# Tuning a nanobody against the nitrite reductase small subunit

The target was the small subunit of a bacterial NADH-dependent nitrite reductase.

Target sequence: MTQALKTRENTDIQQWMTVCTVTDIFPNTGVCALVEGQQVAIFRVQTNGEDKVFALSNYDPFSKANVLSRGILGDRQGVIKVASPIYKQNFNLATGECLDDESVSVPSYPVQIVDGNVQIGV

Starting nanobody, numbered sequentially along the chain: QVQLVESGGGLVQPGGSLRLSCAASRSLSSFHQMGWYRQAPGKERESVASHLVGDRTYYADSVKGRFTISRDNAKNTVYLQMNSLKPEDTAVYYCTTADWETGRKSWGQGTQVTVSS

Modelled complex:
């Protein structure tokens, strides 16, 4: 099911799905939403009162657990990242690439705020 | 398991253009990320450009406006159009893909790009 949705030969966004409001997420934390059968970690990064959201798979391939939304946000040399709560590998919030292991990357999903609503591109 | 074959590298003068190609042995829909890294002699490997989910793209600041990543799903091929090349773009360029299921990346063998007068 999930593979068929993702492996069709078109990865373009078909629609935007509202999953919560931005205020449902505490600043500088993450929450998990279920989007078309996938656990998606959604992070709210607030700088100078401005909100930016990022979306990664909630699955941490190092621990093999769905935990990234519970990770600690931070900055490593200008890169906004999340540290997994299990073994503490760091993932680039914009791209999903692991900062500690160049052989690992988790999915990074389209996400936006429209009229206070957080939307994931599906 | 995934084979990635780069081509299109070479020697070019500053200000010139090259187009890199990367043919994958599986459908591009198998990957959540596909793109290009580069490594200059004595330097760390760096991400240059990537396709992410939903046709989003990433570019390193040093190449924005000069490089364009694209793909042809029917040919299982990812491209990097490199314009206005500079000597500091000289590096081995590696195609990479990241698998939906495992979170692991595959790497090509690399193709040399040399920008010199």
């Amino acid at each position: 099911m999930t593979q068929a949705l993702k492996t069709r030969e078109n990865t373009d966004i078909q629609q935007w799905m509202t999953v919560c409001t931005v205020t449902d997420i505490f600043p500088n934390t993450g929450v998990c939403a279920l989007v078309e059968g996938q656990q998606v970690a959604i992070f709210r990064v607030q700088t100078n009162g401005e909100d930016k959201v990022f979306a990664l798979s909630n699955y941490d391939p190092f621990s093999k657990a769905n935990v990234l939304s519970r990770g600690i946000l931070g900055d490593r040399q200008g890169v906004i990242k999340v540290a997994s709560p299990i073994y503490k590998q760091n993932f680039n919030l914009a791209t999903g690439e692991c900062l500690d292991d160049e052989s690992v990357s988790v999915p990074s999903y389209p996400v936006q705020i429209v009229d206070g609503n957080v939307q994931i591109g599906v | 398991q995934v084979q990635l074959v780069e081509s299109g590298g070479g020697l070019v003068q500053p200000g010139g253009s090259l187009r890199l190609s990367c043919a994958a042995s599986r459908s591009l829909s198998s990957f959540h990320q596909m793109g290009w890294y580069r490594q200059a002699p004595g330097k760390e490997r760096e991400s240059v450009a990537s396709h992410l989910v939903g046709d989003r793209t990433y570019y390193a600041d040093s190449v924005k406006g000069r490089f364009t990543i694209s793909r042809d799903n029917a040919k299982n091929t990812v491209y990097l159009q490199m314009n206005s090349l500079k000597p500091e773009d000289t590096a081995v360029y590696y195609c990479t893909t990241a698998d939906w299921e495992t979170g692991r990346k595959s790497w090509g063998q690399g193709t040399q790009v040399t920008v010199s007068s």

All structures and binding effects described here were computed, not measured.

## CDR3 and the loops beside it

The first candidate was K105Y. In the binder's CDR3, Lys105 formed a salt bridge with target Glu97, lay against Ser103 and Ser105, and shared a backbone hydrogen bond with Ser103. Scoring K105Y suggested far poorer binding. The tyrosine kept the backbone bond and lay along target Glu102 through Ser105. The salt bridge was gone and a few contacts elsewhere shifted, but these differences did not establish the cause.

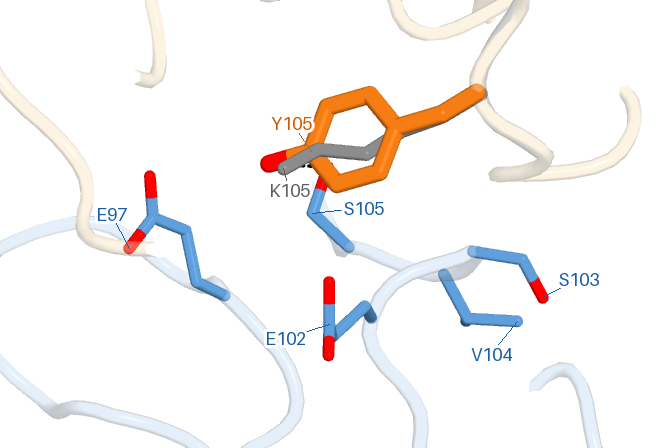
K105Y beside target Glu97 and Glu102 through Ser105, with the old side chain gray, the new one orange and target residues blue. Each close-up shows one of several predicted models, with close polar atoms joined by dashes; the discussion ignores those that don't recur across predictions.

Next came G54Y/A98L/E101M. In CDR2, Gly54 made a backbone hydrogen bond with target Thr11. In CDR3, Ala98 only grazed target Ser105, and Glu101 had no lasting partner. Carrying these changes, the binder was predicted to bind far worse than the incumbent, still the starting design. No reliable complex emerged. A ring in place of glycine may have crowded the interface, though the other changes could have contributed.

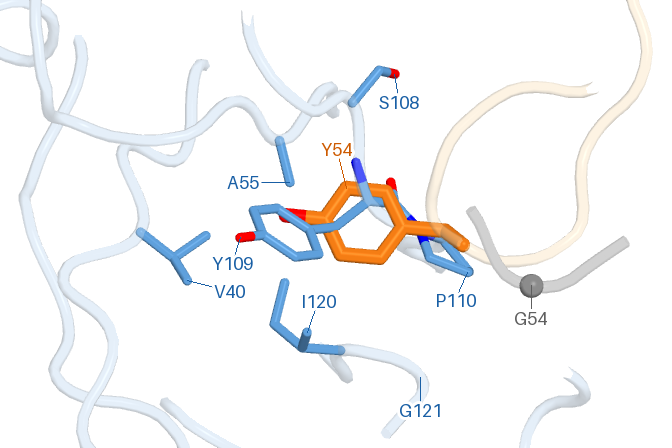
G54Y overlaid on the incumbent's pose, near target Val40, Ser108, Tyr109 and Pro110.

S29D changed a CDR1 serine that rested against target Glu9. With it present, the binder's predicted hold stayed about the same. The aspartate found no consistent partner, and binder Gly54 and Arg71 lost their bonds to the target's Thr11–Asp12 stretch. Why that cost so little was unclear, and the change was not kept.

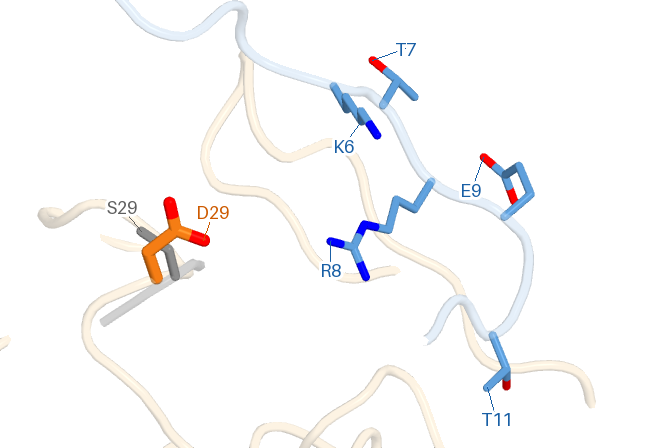
S29D near target Lys6, Arg8, Glu9 and Thr11.

S30G/D55N replaced Ser30, a CDR1 residue with no regular target contact, and Asp55, which sat in CDR2 close to the like-charged target Asp12. Scoring the pair suggested better binding, and it became the incumbent. Asn55 hydrogen bonded to target Asp12 and made a backbone bond with Thr11, while Gly30 stayed out of contact. Swapping a repelling carboxylate for an amide of similar size was the likely benefit, although D55N was never tested alone.

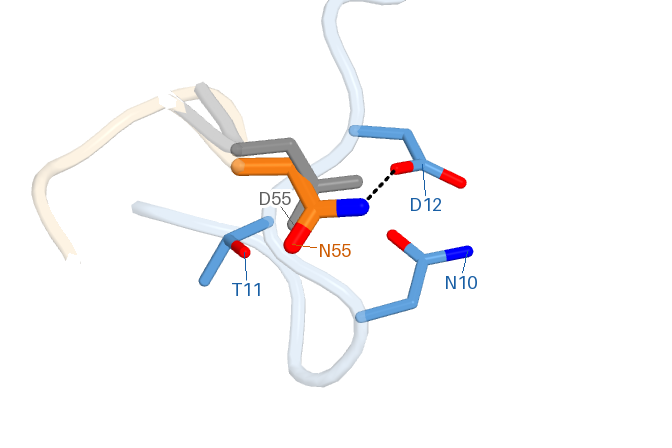
D55N beside target Asn10, Thr11 and Asp12.

G103H added a side chain in CDR3, where Gly103 had offered just a backbone hydrogen bond to target Ser105. Carrying it, the binder was expected to bind better than the incumbent, which it replaced. His103 kept that bond and set its ring against target Tyr59, Pro61, Val106 and Pro107. It probably helped by covering a largely nonpolar patch that glycine could not reach.

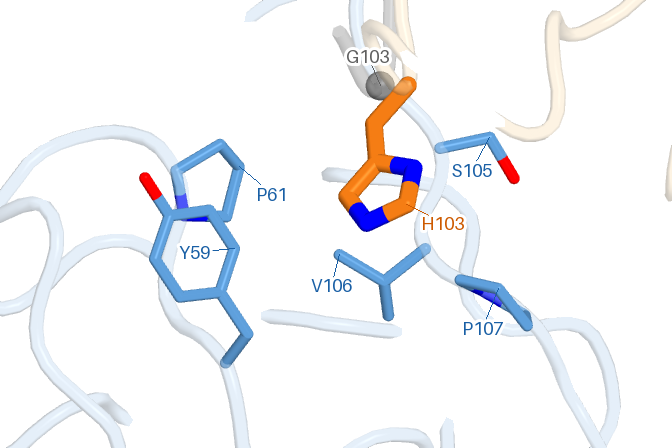
G103H among target Tyr59, Pro61, Ser105, Val106 and Pro107.

## CDR2 and the target's Ser105–Pro110 stretch

In L52Q/G54D, the outgoing Leu52 leaned on target Thr95, while Gly54 brushed target Thr11, Ile13 and Pro110. With both changes present, the modelled hold loosened. Gln52 hydrogen bonded to target Ser108 and the Thr95 backbone, and Asp54 met Pro110, but binder Gln33 lost its hydrogen bond to target Glu97. The new bonds may not have repaid the cost of stripping water from polar groups, especially a carboxylate beside proline.

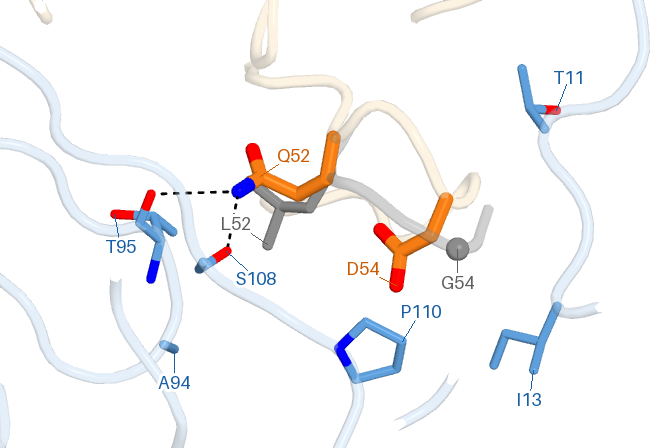
L52Q/G54D near target Thr11, Ile13, Thr95, Ser108 and Pro110.

S50A/V53H/W100M spanned CDR2 and CDR3. Ser50 lightly touched target Glu97, Val53 skimmed target Ser108 through Pro110, and Trp100 sat against target Leu5, Lys6, Pro107 and Tyr109. Scoring the set suggested poorer binding. Ala50 made no regular contact, His53 met only target Tyr109, and Met100 only Asn10. Losing the broad tryptophan ring was a plausible cause, though not an isolated one.

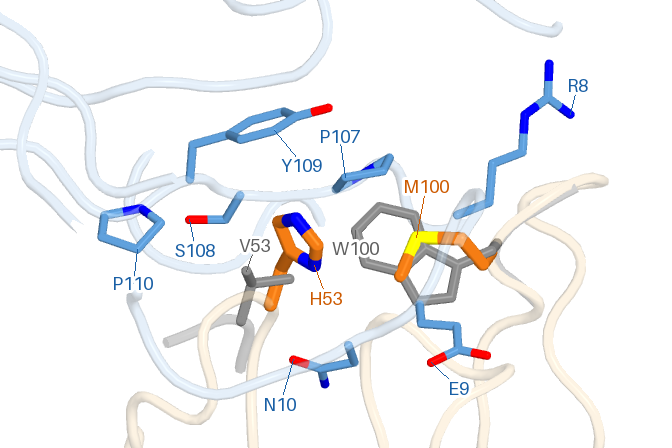
V53H/W100M near target Asn10 and Pro107 through Pro110.

Then came H32F/R56S/Y58W. In CDR1, His32 lay over target Ser105, Val106 and Pro107 and hydrogen bonded to the Ser105 backbone. In CDR2, Arg56 hydrogen bonded to target Ser108 and leaned on Tyr109 and Pro110, while Tyr58 touched target Thr95. Carrying all three changes, the binder was predicted to bind better and took over as the incumbent.

Phe32 covered the same residues without the hydrogen bond, Trp58 stayed on target Thr95, and Ser56 only grazed Pro110. Binder Ser29 gained a backbone bond to target Asn10, as did the Gln33 side chain to the Thr95 backbone. A nonpolar ring may have suited the valine and proline better than histidine did, but the three changes shared the credit.

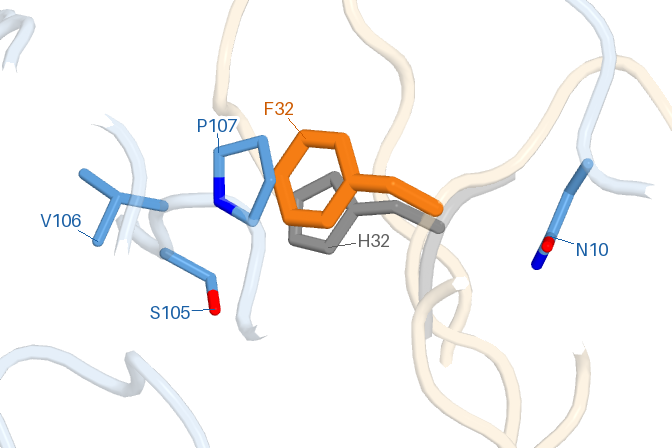
H32F beside target Asn10, Ser105, Val106 and Pro107.

F32T/V53I/K105Y touched all three loops. Phe32 covered target Ser105 through Pro107, Val53 now lay along target Pro107 through Pro110 with a backbone bond to Ser108, and Lys105 still paired with target Glu97. With these changes present, the binder's hold was expected to loosen sharply. The complex could not be placed reliably. Losing the ring at 32 may have mattered, but K105Y had already fared badly alone.

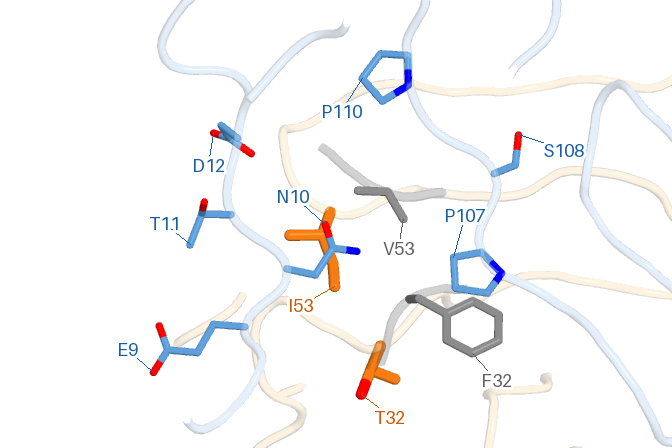
F32T/V53I overlaid on the incumbent's pose, near target Glu9 through Asp12, Pro107, Ser108 and Pro110.

S29D/F32N altered the same phenylalanine along with Ser29, which touched target Glu9 and bonded to the Asn10 backbone. Scoring the pair suggested far poorer binding. Asp29 hardly reached those residues, and Asn32 sat by target Thr95, away from the Val106–Pro107 surface. S29D had been neutral earlier, which pointed toward the lost ring, although Ser29 now had a backbone bond to lose too.

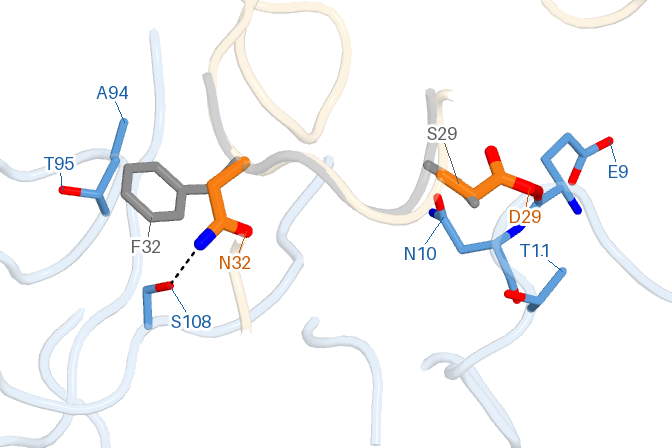
S29D/F32N near target Glu9, Asn10, Thr95 and Ser108, with the old binder overlaid on the new pose.

F32H/V53I restored the original histidine and enlarged Val53, the two positions covering target Ser105 through Pro110. Carrying both, the binder was modelled as binding worse than the incumbent. His32 regained its bond to the target Ser105 backbone. Ile53 touched the same residues as valine but lacked the backbone bond to target Ser108. That fitted a preference for Phe32, Val53 or both.

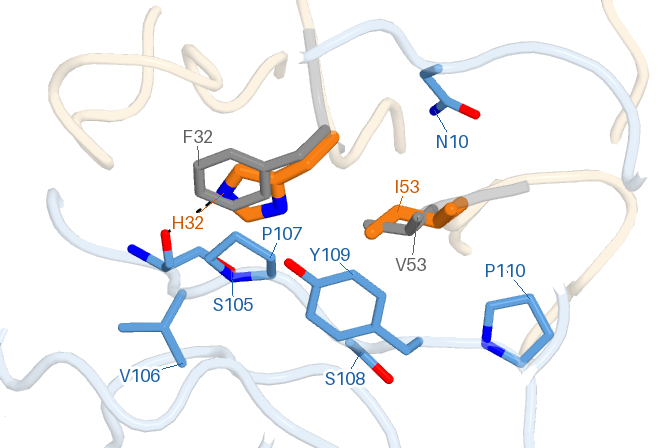
F32H/V53I along target Ser105 through Pro110.

## Around target Asn10 and Thr95

G54V/R104G replaced Gly54, whose backbone now bonded to target Asn10, and CDR3's Arg104, which hydrogen bonded to target Ser103. With the pair present, the predicted hold loosened greatly, and no trustworthy complex was found. Branched valine may not have tolerated the backbone shape glycine allowed, while a glycine at 104 could have made CDR3 floppier.

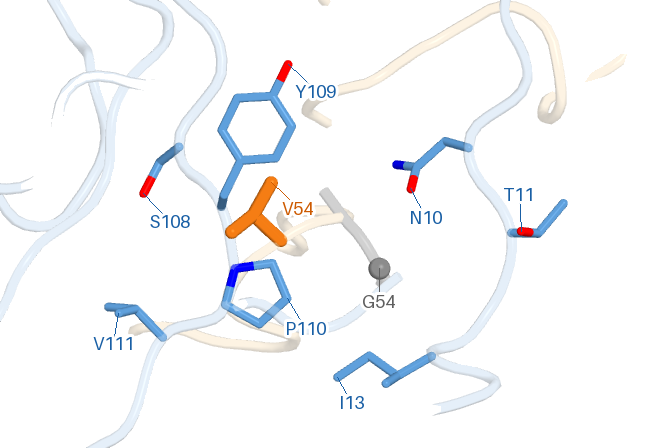
G54V overlaid on the incumbent's pose, near target Asn10, Thr11, Ile13 and Ser108 through Val111.

N55L changed only Asn55, which hydrogen bonded to target Asn10 and Asp12 and also reached Asn10 through its backbone. Scoring it suggested far poorer binding, with no dependable placement on the target. Leucine is close to asparagine in size but has no side-chain donor or acceptor, so the amide's bonds probably helped anchor CDR2.

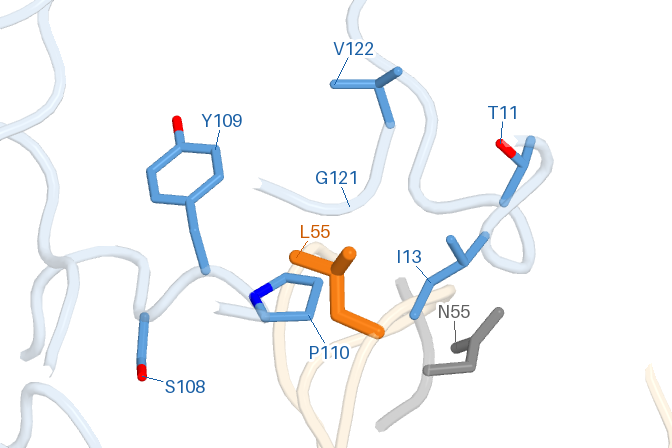
N55L overlaid on the incumbent's pose, near target Thr11, Ile13, Pro110, Gly121 and Val122.

G54L/W58S/K105L replaced the glycine bonded to target Asn10, the tryptophan on target Thr95 and the lysine paired with target Glu97. Carrying these, the binder was expected to bind worse. Leu54 reached target Ile13, Pro110, Gly121 and Val122, Ser58 scarcely met Thr95, and Leu105 kept the backbone bond to Ser103. Binder Ser29 and Phe31 both lost their bonds to target Asn10, so the extra nonpolar contact may have come at the expense of that network.

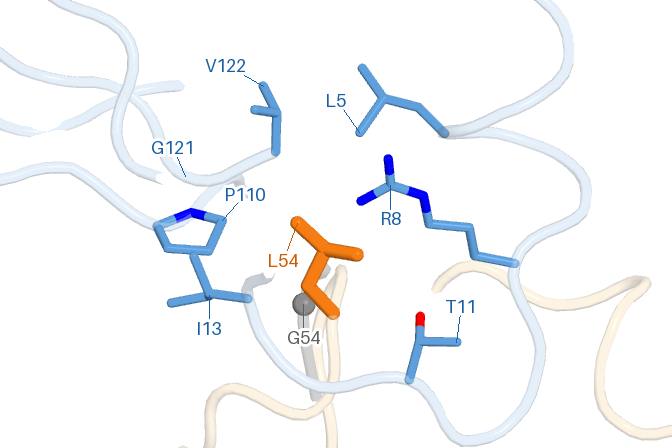
G54L near target Thr11, Ile13, Pro110, Gly121 and Val122.

In S29V/L52K/V53T, the outgoing Ser29 and Leu52 both made backbone bonds to target Asn10. Leu52 also touched target Thr95 and Ser108, and Val53 lined Pro107 through Pro110. With the changes present, the computed hold loosened markedly. Val29 only brushed target Lys6, Lys52 bonded to Ser108 and the Ala94 backbone, and Thr53 bonded to the Ser108 backbone and touched Tyr109. These bonds apparently could not replace the lost Asn10 anchoring and nonpolar coverage.

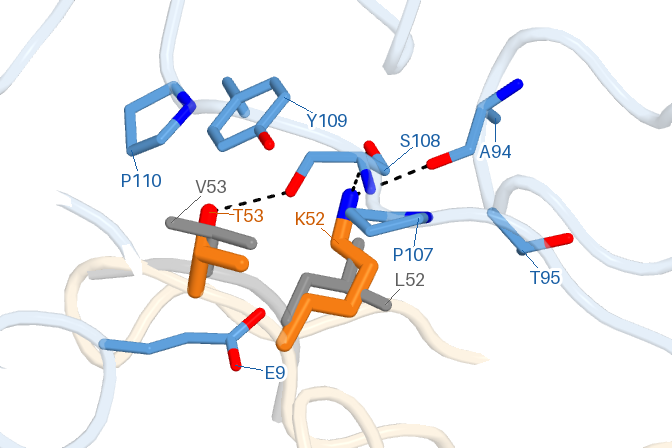
L52K/V53T near target Ala94, Thr95 and Pro107 through Pro110.

S29P/L52W again replaced the serine beside target Glu9 and the leucine on target Thr95 and Ser108, both bonded to Asn10. Scoring it suggested far poorer binding. The binder shifted, Pro29 fell out of contact, and Trp52 lay against target Arg8 and Thr95. Proline lacks a backbone NH and tryptophan is much bulkier than leucine, so either could have upset the fit.

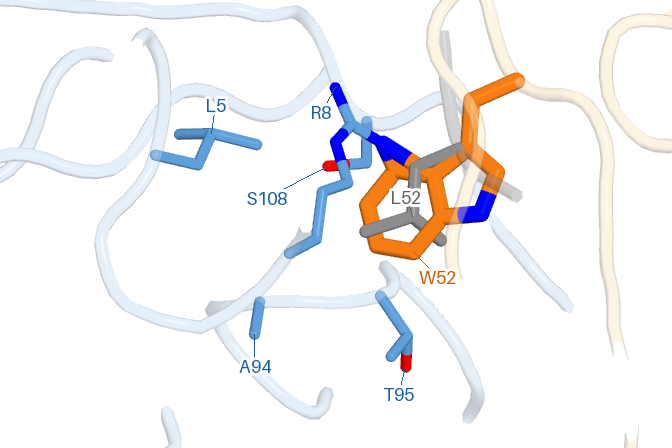
L52W near target Leu5, Arg8, Ala94, Thr95 and Ser108.

S29T added a methyl group to that serine by target Glu9 and Asn10. Carrying it, the binder was predicted to bind like the incumbent, which stayed in place. Thr29 kept the contact and the backbone bond, so the methyl seemed tolerated without adding anything.

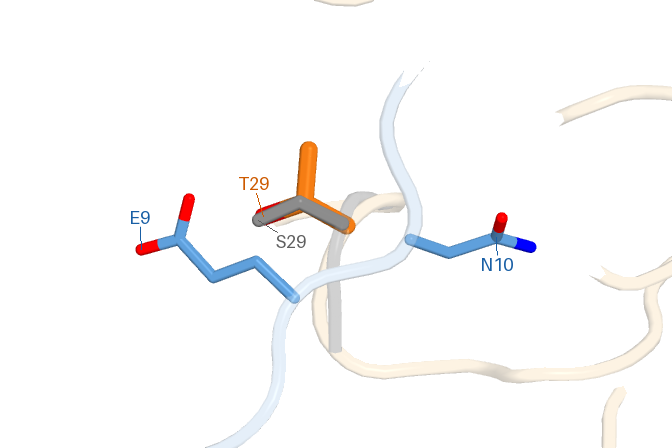
S29T beside target Glu9 and Asn10.

## CDR3 and its target neighbors

N55E/W100Y/H103F replaced Asn55, bonded to target Asn10 and Asp12; Trp100, now against target Arg8 and Pro107; and His103, on target Tyr59, Pro61 and Val106. With all three present, the modelled hold loosened drastically. The binder moved, and none of the new residues kept a steady contact. Glu55 brought back a negative charge where target Asp12 had been the neighbor, a likely problem, but the ring swaps could not be judged separately.

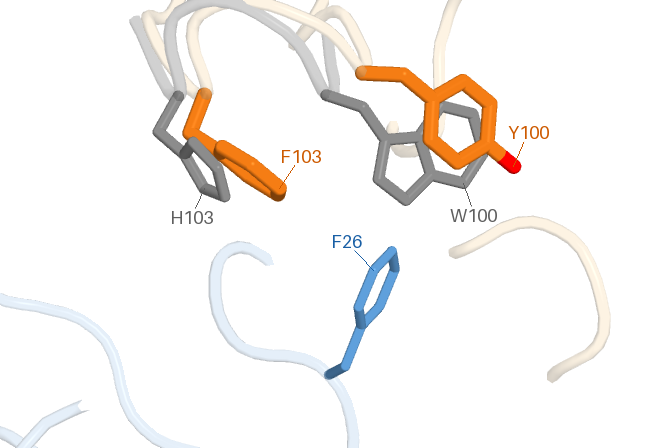
W100Y/H103F shown with target Phe26, with the old binder overlaid on the new pose.

K105F removed the lysine's salt bridge to target Glu97, at a position that also touched and backbone-bonded to target Ser103. Scoring it suggested essentially unchanged binding, and the incumbent stayed. Phe105 kept the backbone bond and lay against target Glu97, Ser103 and Ser105. The salt bridge therefore seemed dispensable here. Tyrosine's much poorer showing might have reflected its hydroxyl or the earlier background, but the contacts did not say which.

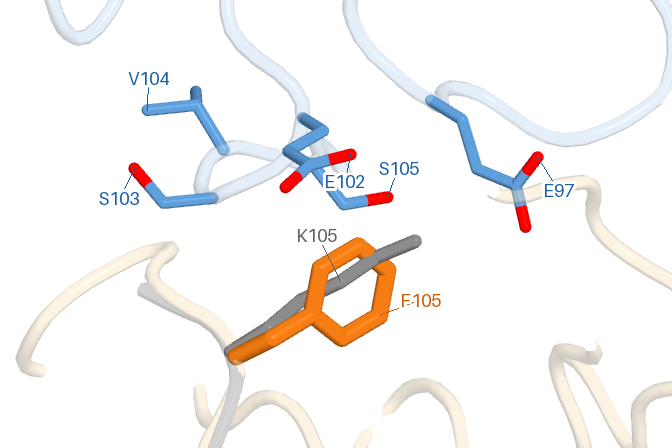
K105F beside target Glu97 and Glu102 through Ser105.

## The interface as a whole

The best design carried S30G/H32F/D55N/R56S/Y58W/G103H. It was predicted to bind far better than the start, with a confidently modelled interface.

Final sequence: QVQLVESGGGLVQPGGSLRLSCAASRSLSGFFQMGWYRQAPGKERESVASHLVGNSTWYADSVKGRFTISRDNAKNTVYLQMNSLKPEDTAVYYCTTADWETHRKSWGQGTQVTVSS

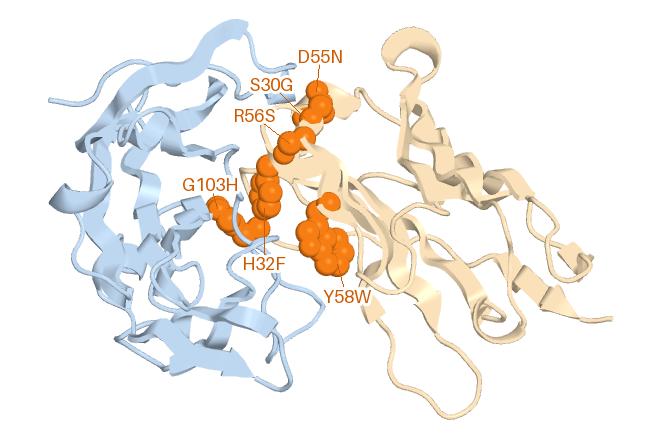
The final complex, with the target pale blue, the binder pale orange and side chains that differ from the start as orange spheres.

The predictions favored a binder that surrounded target Asn10 with backbone hydrogen bonds from positions 29, 31, 52, 54 and 55. Position 55 did best with a neutral amide facing target Asp12, which also paired with binder Arg71. Serine or threonine suited position 29.

Over the target's Val106–Pro110 stretch and neighboring Tyr59 and Pro61, the predictions favored rings and compact nonpolar groups: binder Phe32, Val53, Trp100 and His103, with Leu52 and Trp58 on target Thr95. His103 was the only gain traced to a single change. Binder Gln33, Tyr37, Ser47 and Arg45 supplied polar partners around target Glu97 and Glu102, though they were never varied. Position 105 accepted lysine or phenylalanine, both keeping the backbone bond to target Ser103.

The predictions argued against leucine at 55 and tyrosine at 105. On the weaker evidence of combined changes, they also disfavored an acid at 55, any side chain at 54, small polar residues at 32, and polar or oversized replacements at 52 and 53.